A protein surface that mixes charged and nonpolar side chains poses a chemical problem: a binder must cover the greasy groups without stripping water from charges that it cannot pair. The site considered here, on an IrrE N-terminal-like domain-containing protein from Bacillaceae, presented such a mixture, mostly on strands and loops.

Target sequence: MAYSTRLEDYIFSLYQSIHIYEPEHLNMELIASRLGVDVEYINGASKTIHMSENPLILINRHLTPEAQWQDFGQELGHLLRHCGNQMCLPLPFIELQEWQANNFALHFCIPTFMMEQLDFPWRKQEVIYLLARTFTVEFSFAARRLERWLQQRESLYFWQAVTEAQEHYL

Starting minibinder, 63 residues: SGRLLATVTPADPDDPNAHRITLYEERGGKTFTAEARAPPEYFMAPGLTAEQFIDRLAEVQRQ

Predicted starting complex, target first:
Amino acid sequence: MAYSTRLEDYIFSLYQSIHIYEPEHLNMELIASRLGVDVEYINGASKTIHMSENPLILINRHLTPEAQWQDFGQELGHLLRHCGNQMCLPLPFIELQEWQANNFALHFCIPTFMMEQLDFPWRKQEVIYLLARTFTVEFSFAARRLERWLQQRESLYFWQAVTEAQEHYL
Amino acid sequence: SGRLLATVTPADPDDPNAHRITLYEERGGKTFTAEARAPPEYFMAPGLTAEQFIDRLAEVQRQ
Repeated sequence: MAYSTRLEDYIFSLYQSIHIYEPEHLNMELIASRLGVDVEYINGASKTIHMSENPLILINRHLTPEAQWQDFGQELGHLLRHCGNQMCLPLPFIELQEWQANNFALHFCIPTFMMEQLDFPWRKQEVIYLLARTFTVEFSFAARRLERWLQQRESLYFWQAVTEAQEHYL
Repeated sequence: SGRLLATVTPADPDDPNAHRITLYEERGGKTFTAEARAPPEYFMAPGLTAEQFIDRLAEVQRQ
């Protein structure tokens, strides 16, 4: 994986540790089970409770599957930021902004290493549709993920162009 | 439908702020336990719903 952040590296390692490499294998309850996290459903906002045995993620039962999956990513981010070492997972240094629950959820639910295996259509709206269907997320969530991914690539491309001393471009 | 129920008992007889929390999932028979520290009224207020109890537990643990 070339051009990855520390969060992207962490998420790749997390999925590698539980042997999930393809979008078709992304399953909330399977992932939770392999991480030693319990999942239960509630009438109310999704949240995380730290139990003596395993951490417990409570998911709002009234959400769509897409929103529940996104909420799981958000709550898992909260859990791992505060209690990763208790789950026998190394807690790497990652800046606070990277650990914000919405940013973690974007990268967890749509991992960079899986995105990079897709053949993107040339129209942005078609890419958003592809991501939403492939990763089972809402269109707005997929759009936000794509924007962050494009912004990262634009910044990286500029830096490479400067360091390689390339010829003048329009 | 399966509901989570909550009970609270003393965790330490010498510390009135130490609580043992048990969450019980009705349909699956699963139980989850935790300890939390807060003033007794925080978890034992009259009229507290299960959802309000869980919200308070999550908040205490965040602190």

All structures and binding outcomes were computational estimates, and none was measured. Each mutant was made from, and compared with, the best design to that point, termed the incumbent. Residues belong to the binder unless identified as the target's.

## Mutant 1: K30N

Of the starting design and the K30N mutant, the better predicted binder was the starting design. The substitution removed a positive charge from strand 3, but neither protein could be placed reliably on the target, so contacts offered no explanation.

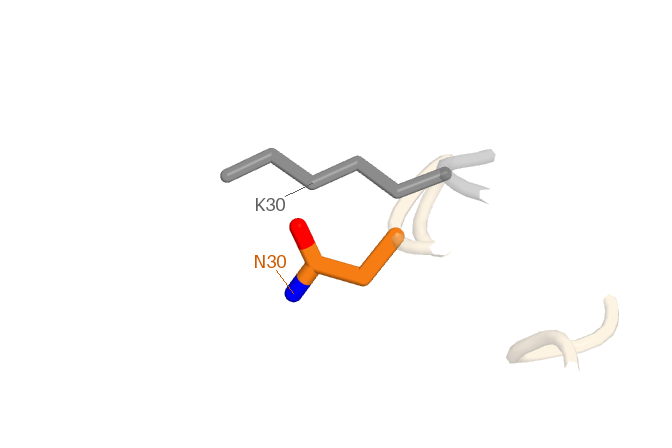
K30N, with the old binder overlaid on the new pose and the old side chain gray and the new orange; target residues, blue in close-ups, were too distant to draw. In every panel, a dashed line is a polar contact in that particular model; only those that persist from model to model count as bonds in the text.

## Mutant 2: E51R

The modelled interface after E51R was plausibly less stable. This charge reversal in helix 2 left the binding geometry uncertain, and E51 was kept.

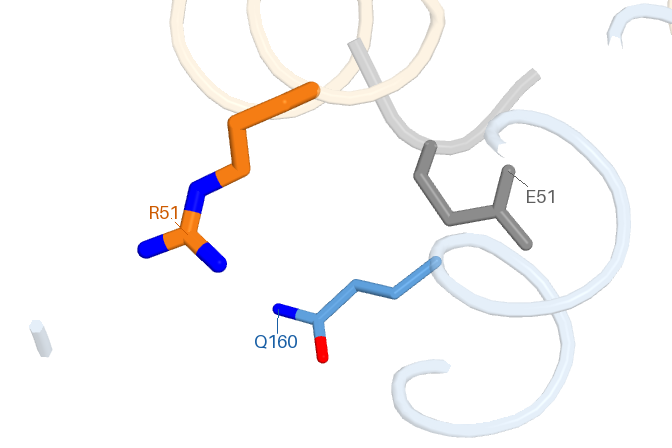
E51R and target Q160, with the old binder overlaid on the new pose.

## Mutant 3: D55L

The binder carrying D55L was predicted to underperform the incumbent. Leucine replaced an acidic side chain in helix 2, again without a dependable model from which to infer a cause.

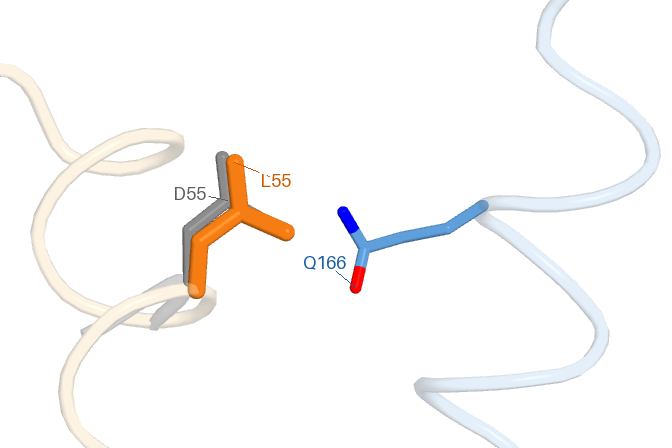
D55L and target Q166, with the old binder overlaid on the new pose.

## Mutant 4: E25S

The computed verdict on E25S was a greatly improved binder, which became the incumbent. The complex now had a well-defined arrangement, with S25 in strand 2 resting against target E40 and hydrogen-bonding to it. The original glutamate had probably repelled that carboxylate, whereas a small, neutral hydroxyl could partner it.

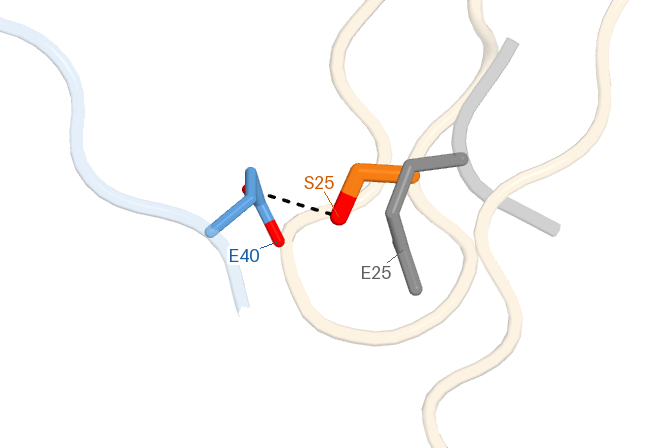
E25S beside target E40.

## Mutant 5: F32D

Introducing F32D lowered predicted binding. In strand 3, F32 had lain across target D38, E40, M51 and L56. Of these, aspartate retained only target M51. It hydrogen-bonded to the backbone of target S52, E53 and N54, but brought its charge close to target E53. Lost packing and repulsion apparently outweighed the new bonds.

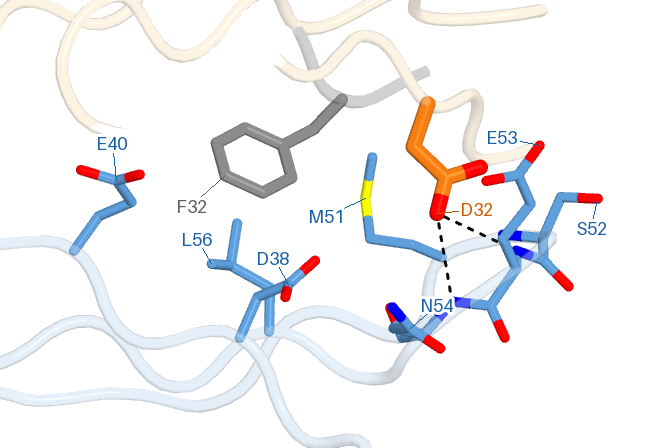
F32D among target D38, E40, M51, S52, E53, N54 and L56.

## Mutant 6: R27L

Applied to the incumbent, R27L disfavored modelled binding. The loop residue R27 had formed salt bridges with target E29 and E40, hydrogen-bonded to the backbone of target V39 and leaned on target Y41. Leucine, lacking both charge and side-chain donors, made no persistent contact.

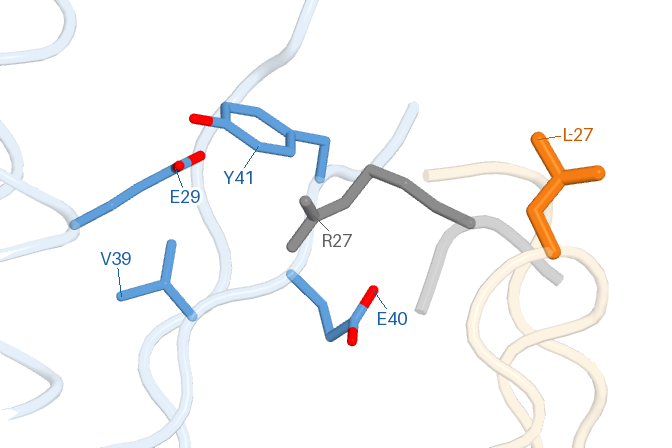
R27L with target E29, V39, E40 and Y41.

## Mutant 7: Q61T

Neither the incumbent nor the Q61T mutant was clearly the better predicted binder, and Q61 stayed. At this helix 2 position, both side chains packed against target H50 and hydrogen-bonded to its backbone, suggesting that the shorter polar residue could do the same job.

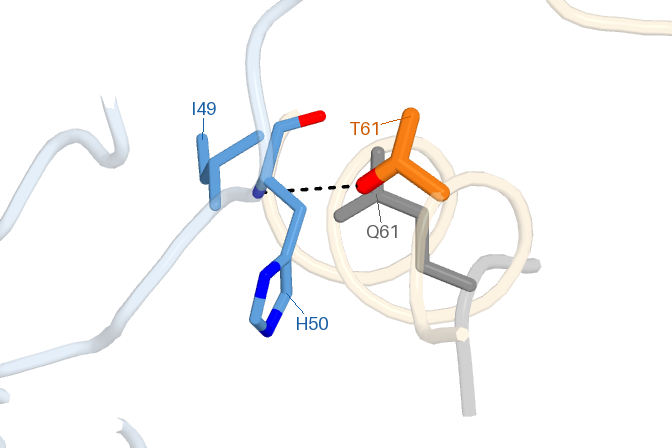
Q61T near target I49 and H50.

## Mutant 8: G28T

The modelled interface after G28T was plausibly much more stable, and the substitution was carried forward. Glycine had made no lasting contact from this loop, whereas threonine hydrogen-bonded to target E40. Further pairing of that carboxylate, perhaps with a stiffer loop, seemed to outweigh the lost contact between L57 and target I49.

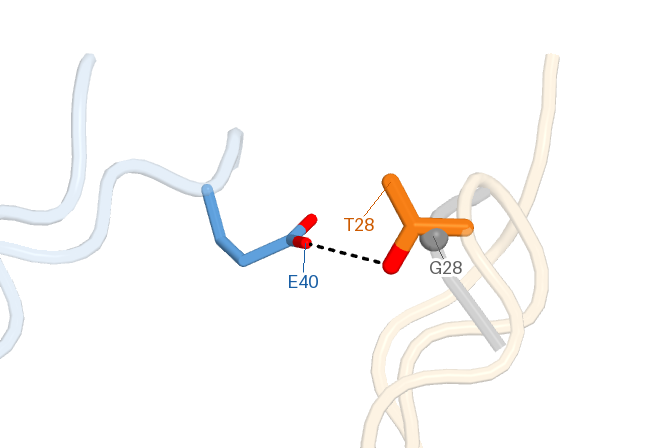
G28T beside target E40.

## Mutant 9: L4K

The binder carrying L4K fell far below the incumbent in predicted binding. L4, in strand 1, had packed against target E40. Lysine found no stable partner despite its complementary charge, and the G2 backbone lost its hydrogen bond to target R61. Nonpolar packing appeared to matter more here than charge.

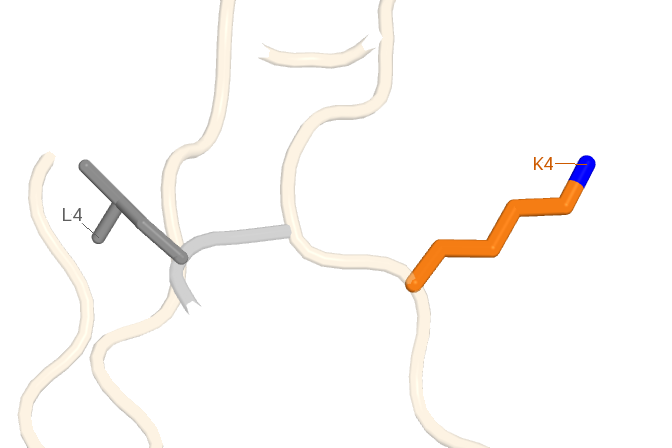
L4K, with the old binder overlaid on the new pose and no target residue near enough to draw.

## Mutant 10: R27N

For R27N, the computed verdict was an impaired binder. Asparagine only grazed target R61 and reproduced none of the arginine's contacts. Polarity alone seemed insufficient without the reach and charge to engage target E29 and E40.

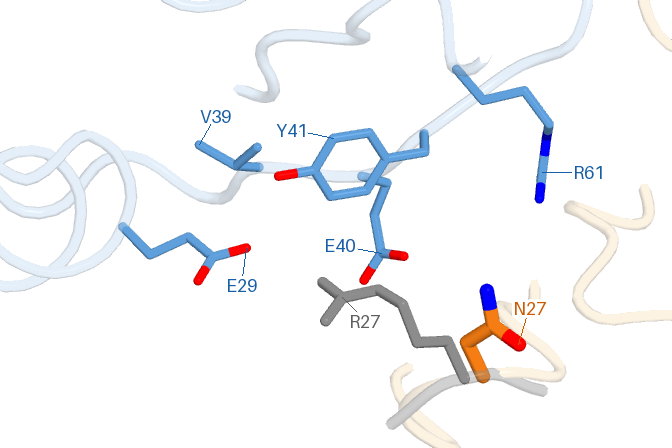
R27N with target E29, V39, E40, Y41 and R61.

## Mutant 11: R27Y

Introducing R27Y was predicted to weaken binding. Tyrosine preserved packing with target Y41 and added packing and a hydrogen bond with target R61, but gave up the salt bridges. That loss, shared with leucine and asparagine, was the simplest explanation for all three results.

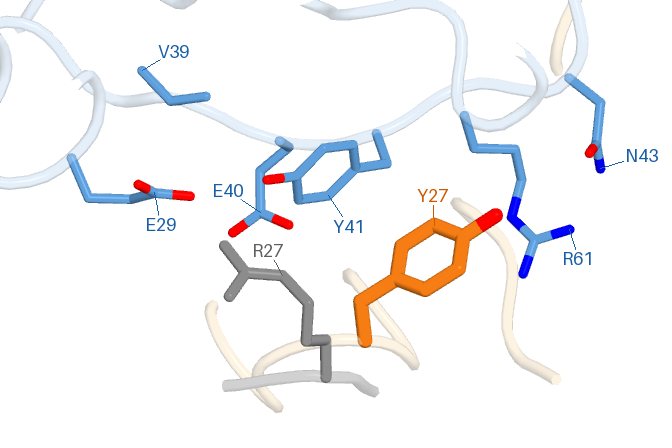
R27Y with target E29, V39, E40, Y41, N43 and R61.

## Mutant 12: D55Y

Applied to the incumbent, D55Y was neutral for predicted binding and was not retained. A salt bridge to target K47 gave way to packing against target I42 and K47 and a hydrogen bond to the backbone of target A45, apparently an even exchange.

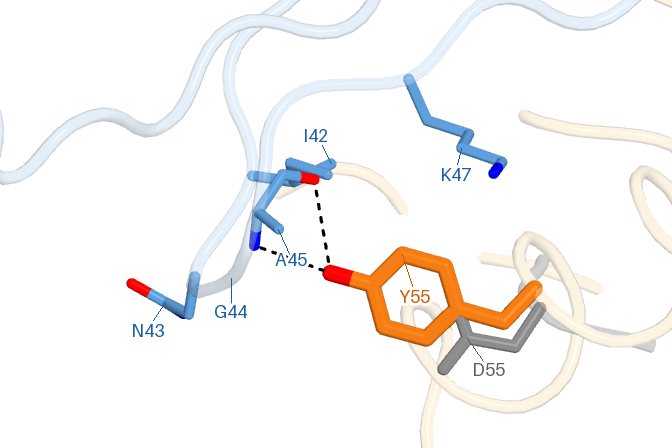
D55Y near target I42, A45 and K47.

## Mutant 13: L23N

Between the incumbent and the L23N mutant, the incumbent was by far the better predicted binder. Both residues touched target M51 from strand 2, and T33 even gained hydrogen bonds to target E53, so the contacts alone did not explain the drop. Burying a polar amide against methionine may have been costly.

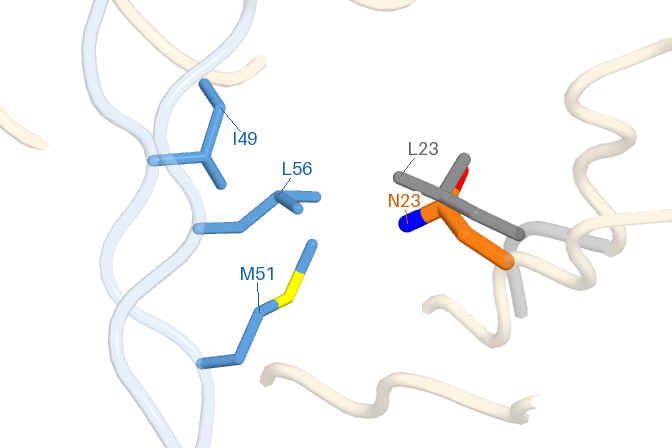
L23N with target I49, M51 and L56.

## Mutant 14: I54L

After I54L, the computed interface was plausibly less stable. This helix 2 position kept its contact with target L58 but exchanged target I49 for target I42, while G2 lost its backbone bond to target R61. Since the two side chains are isomers, shape was the likely cause.

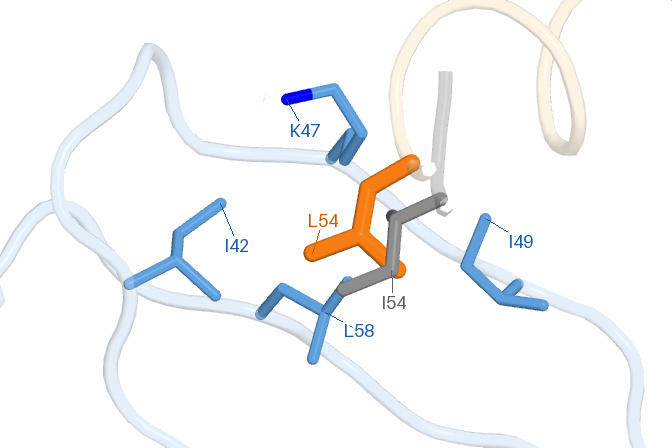
I54L among target I42, K47, I49 and L58.

## Mutant 15: E51D

The binder carrying E51D matched the incumbent in predicted binding, so E51 remained. Aspartate still lay against target N43 and added hydrogen bonds to its side chain and backbone. I54 meanwhile lost contact with target I49, possibly offsetting the gain.

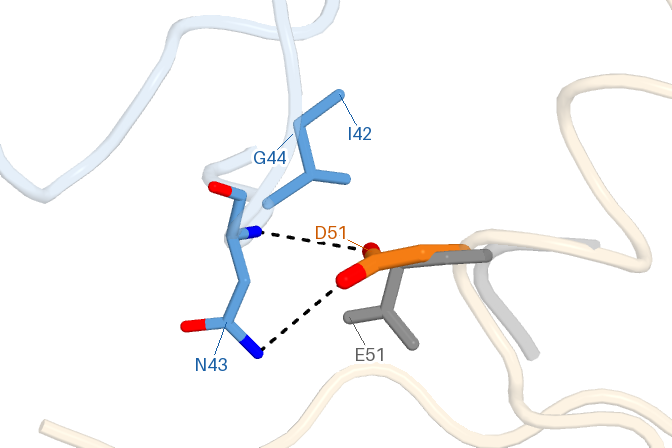
E51D near target I42, N43 and G44.

## Mutant 16: F32L

The prediction for F32L was impaired binding. Leucine kept contact with target D38, M51 and L56 and reached target E53, but no longer touched target E40, which also lost its hydrogen bond from T28. Hydrophobicity alone apparently could not replace the broad aromatic ring.

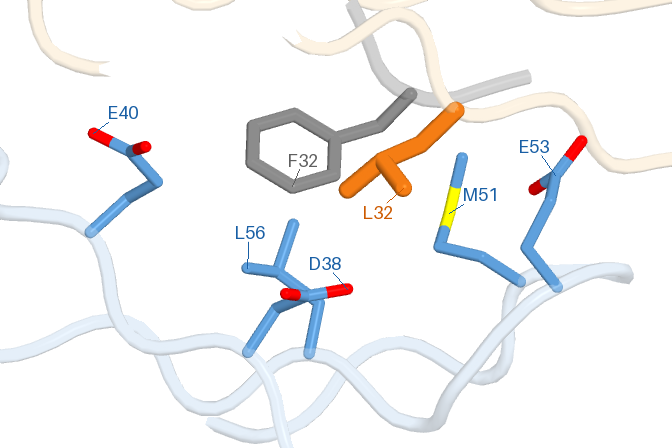
F32L among target D38, E40, M51, E53 and L56.

## Mutant 17: F32K

Introducing F32K sharply lowered predicted binding. Lysine lay against target D38, M51 and L56 without forming a salt bridge, and target E40 again lost both the ring and the T28 hydrogen bond. An unpaired charge on nonpolar surface probably added to the penalty.

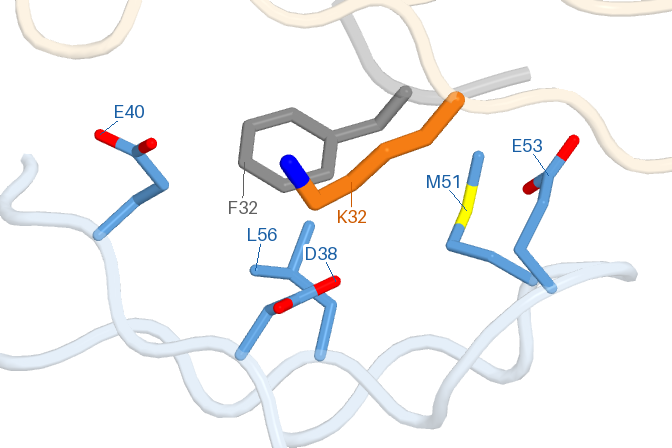
F32K with target D38, E40, M51, E53 and L56.

## Mutant 18: F32E

Applied to the incumbent, F32E strongly disfavored modelled binding. Glutamate packed only against target M51 and sat near the like charges of target D38 and E53, while L4 and T28 disengaged from target E40. As with aspartate, repulsion likely compounded the loss of the ring.

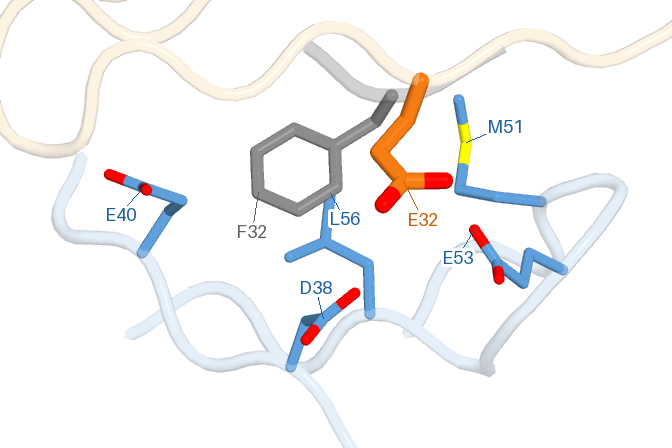
F32E near target D38, E40, M51, E53 and L56.

## Mutant 19: F53I

Of the incumbent and the F53I mutant, the better predicted binder was the mutant, which was adopted. Neither side chain at this helix 2 position touched the target consistently. E51 gained contact with target I42, while I54 lost contact with target I49 and L58. These shifts did not clearly explain the gain, though the helix may have settled differently.

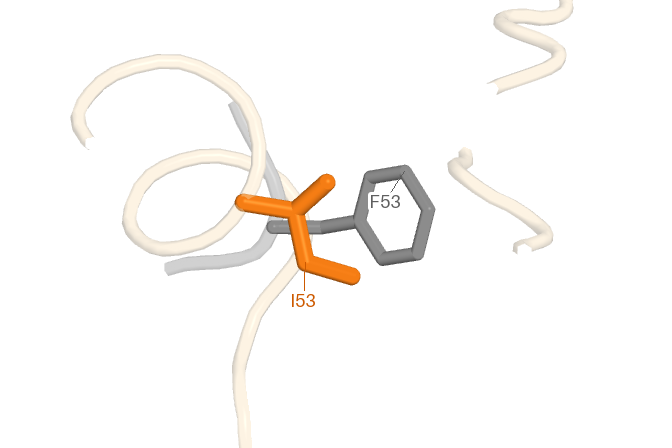
F53I, with no target residue near enough to draw.

## Resulting design and site preferences

The best design overall combined E25S, G28T and F53I. Its interface was modelled with confidence, and its predicted binding far exceeded that of the starting design.

Final sequence: SGRLLATVTPADPDDPNAHRITLYSERTGKTFTAEARAPPEYFMAPGLTAEQIIDRLAEVQRQ

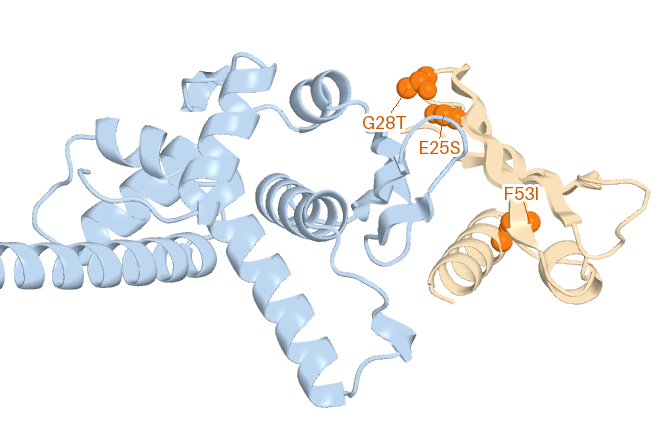
The final complex, with the target pale blue, the binder pale orange and the side chains that differ from the start as orange spheres.

The predictions favored surrounding target E40 with compatible partners: small hydroxyl side chains at binder positions 25 and 28, leucine at 4, and an arginine at 27 that also reached target E29. Against target M51, they favored leucine at 23 and phenylalanine at 32. In the final model, K30 also paired with target D38, A34 touched target M51, and T33 hydrogen-bonded to target S52, although the contributions of these contacts were not isolated.

Helix 2 was more permissive, accepting either acidic residue at 51, aspartate or tyrosine at 55, and glutamine or threonine at 61, while isoleucine was preferred at 53 and 54. The predictions argued against acidic residues at 25 or 32, charged or polar replacements for the leucines at 4 and 23, and giving up the charge of R27 or the ring of F32.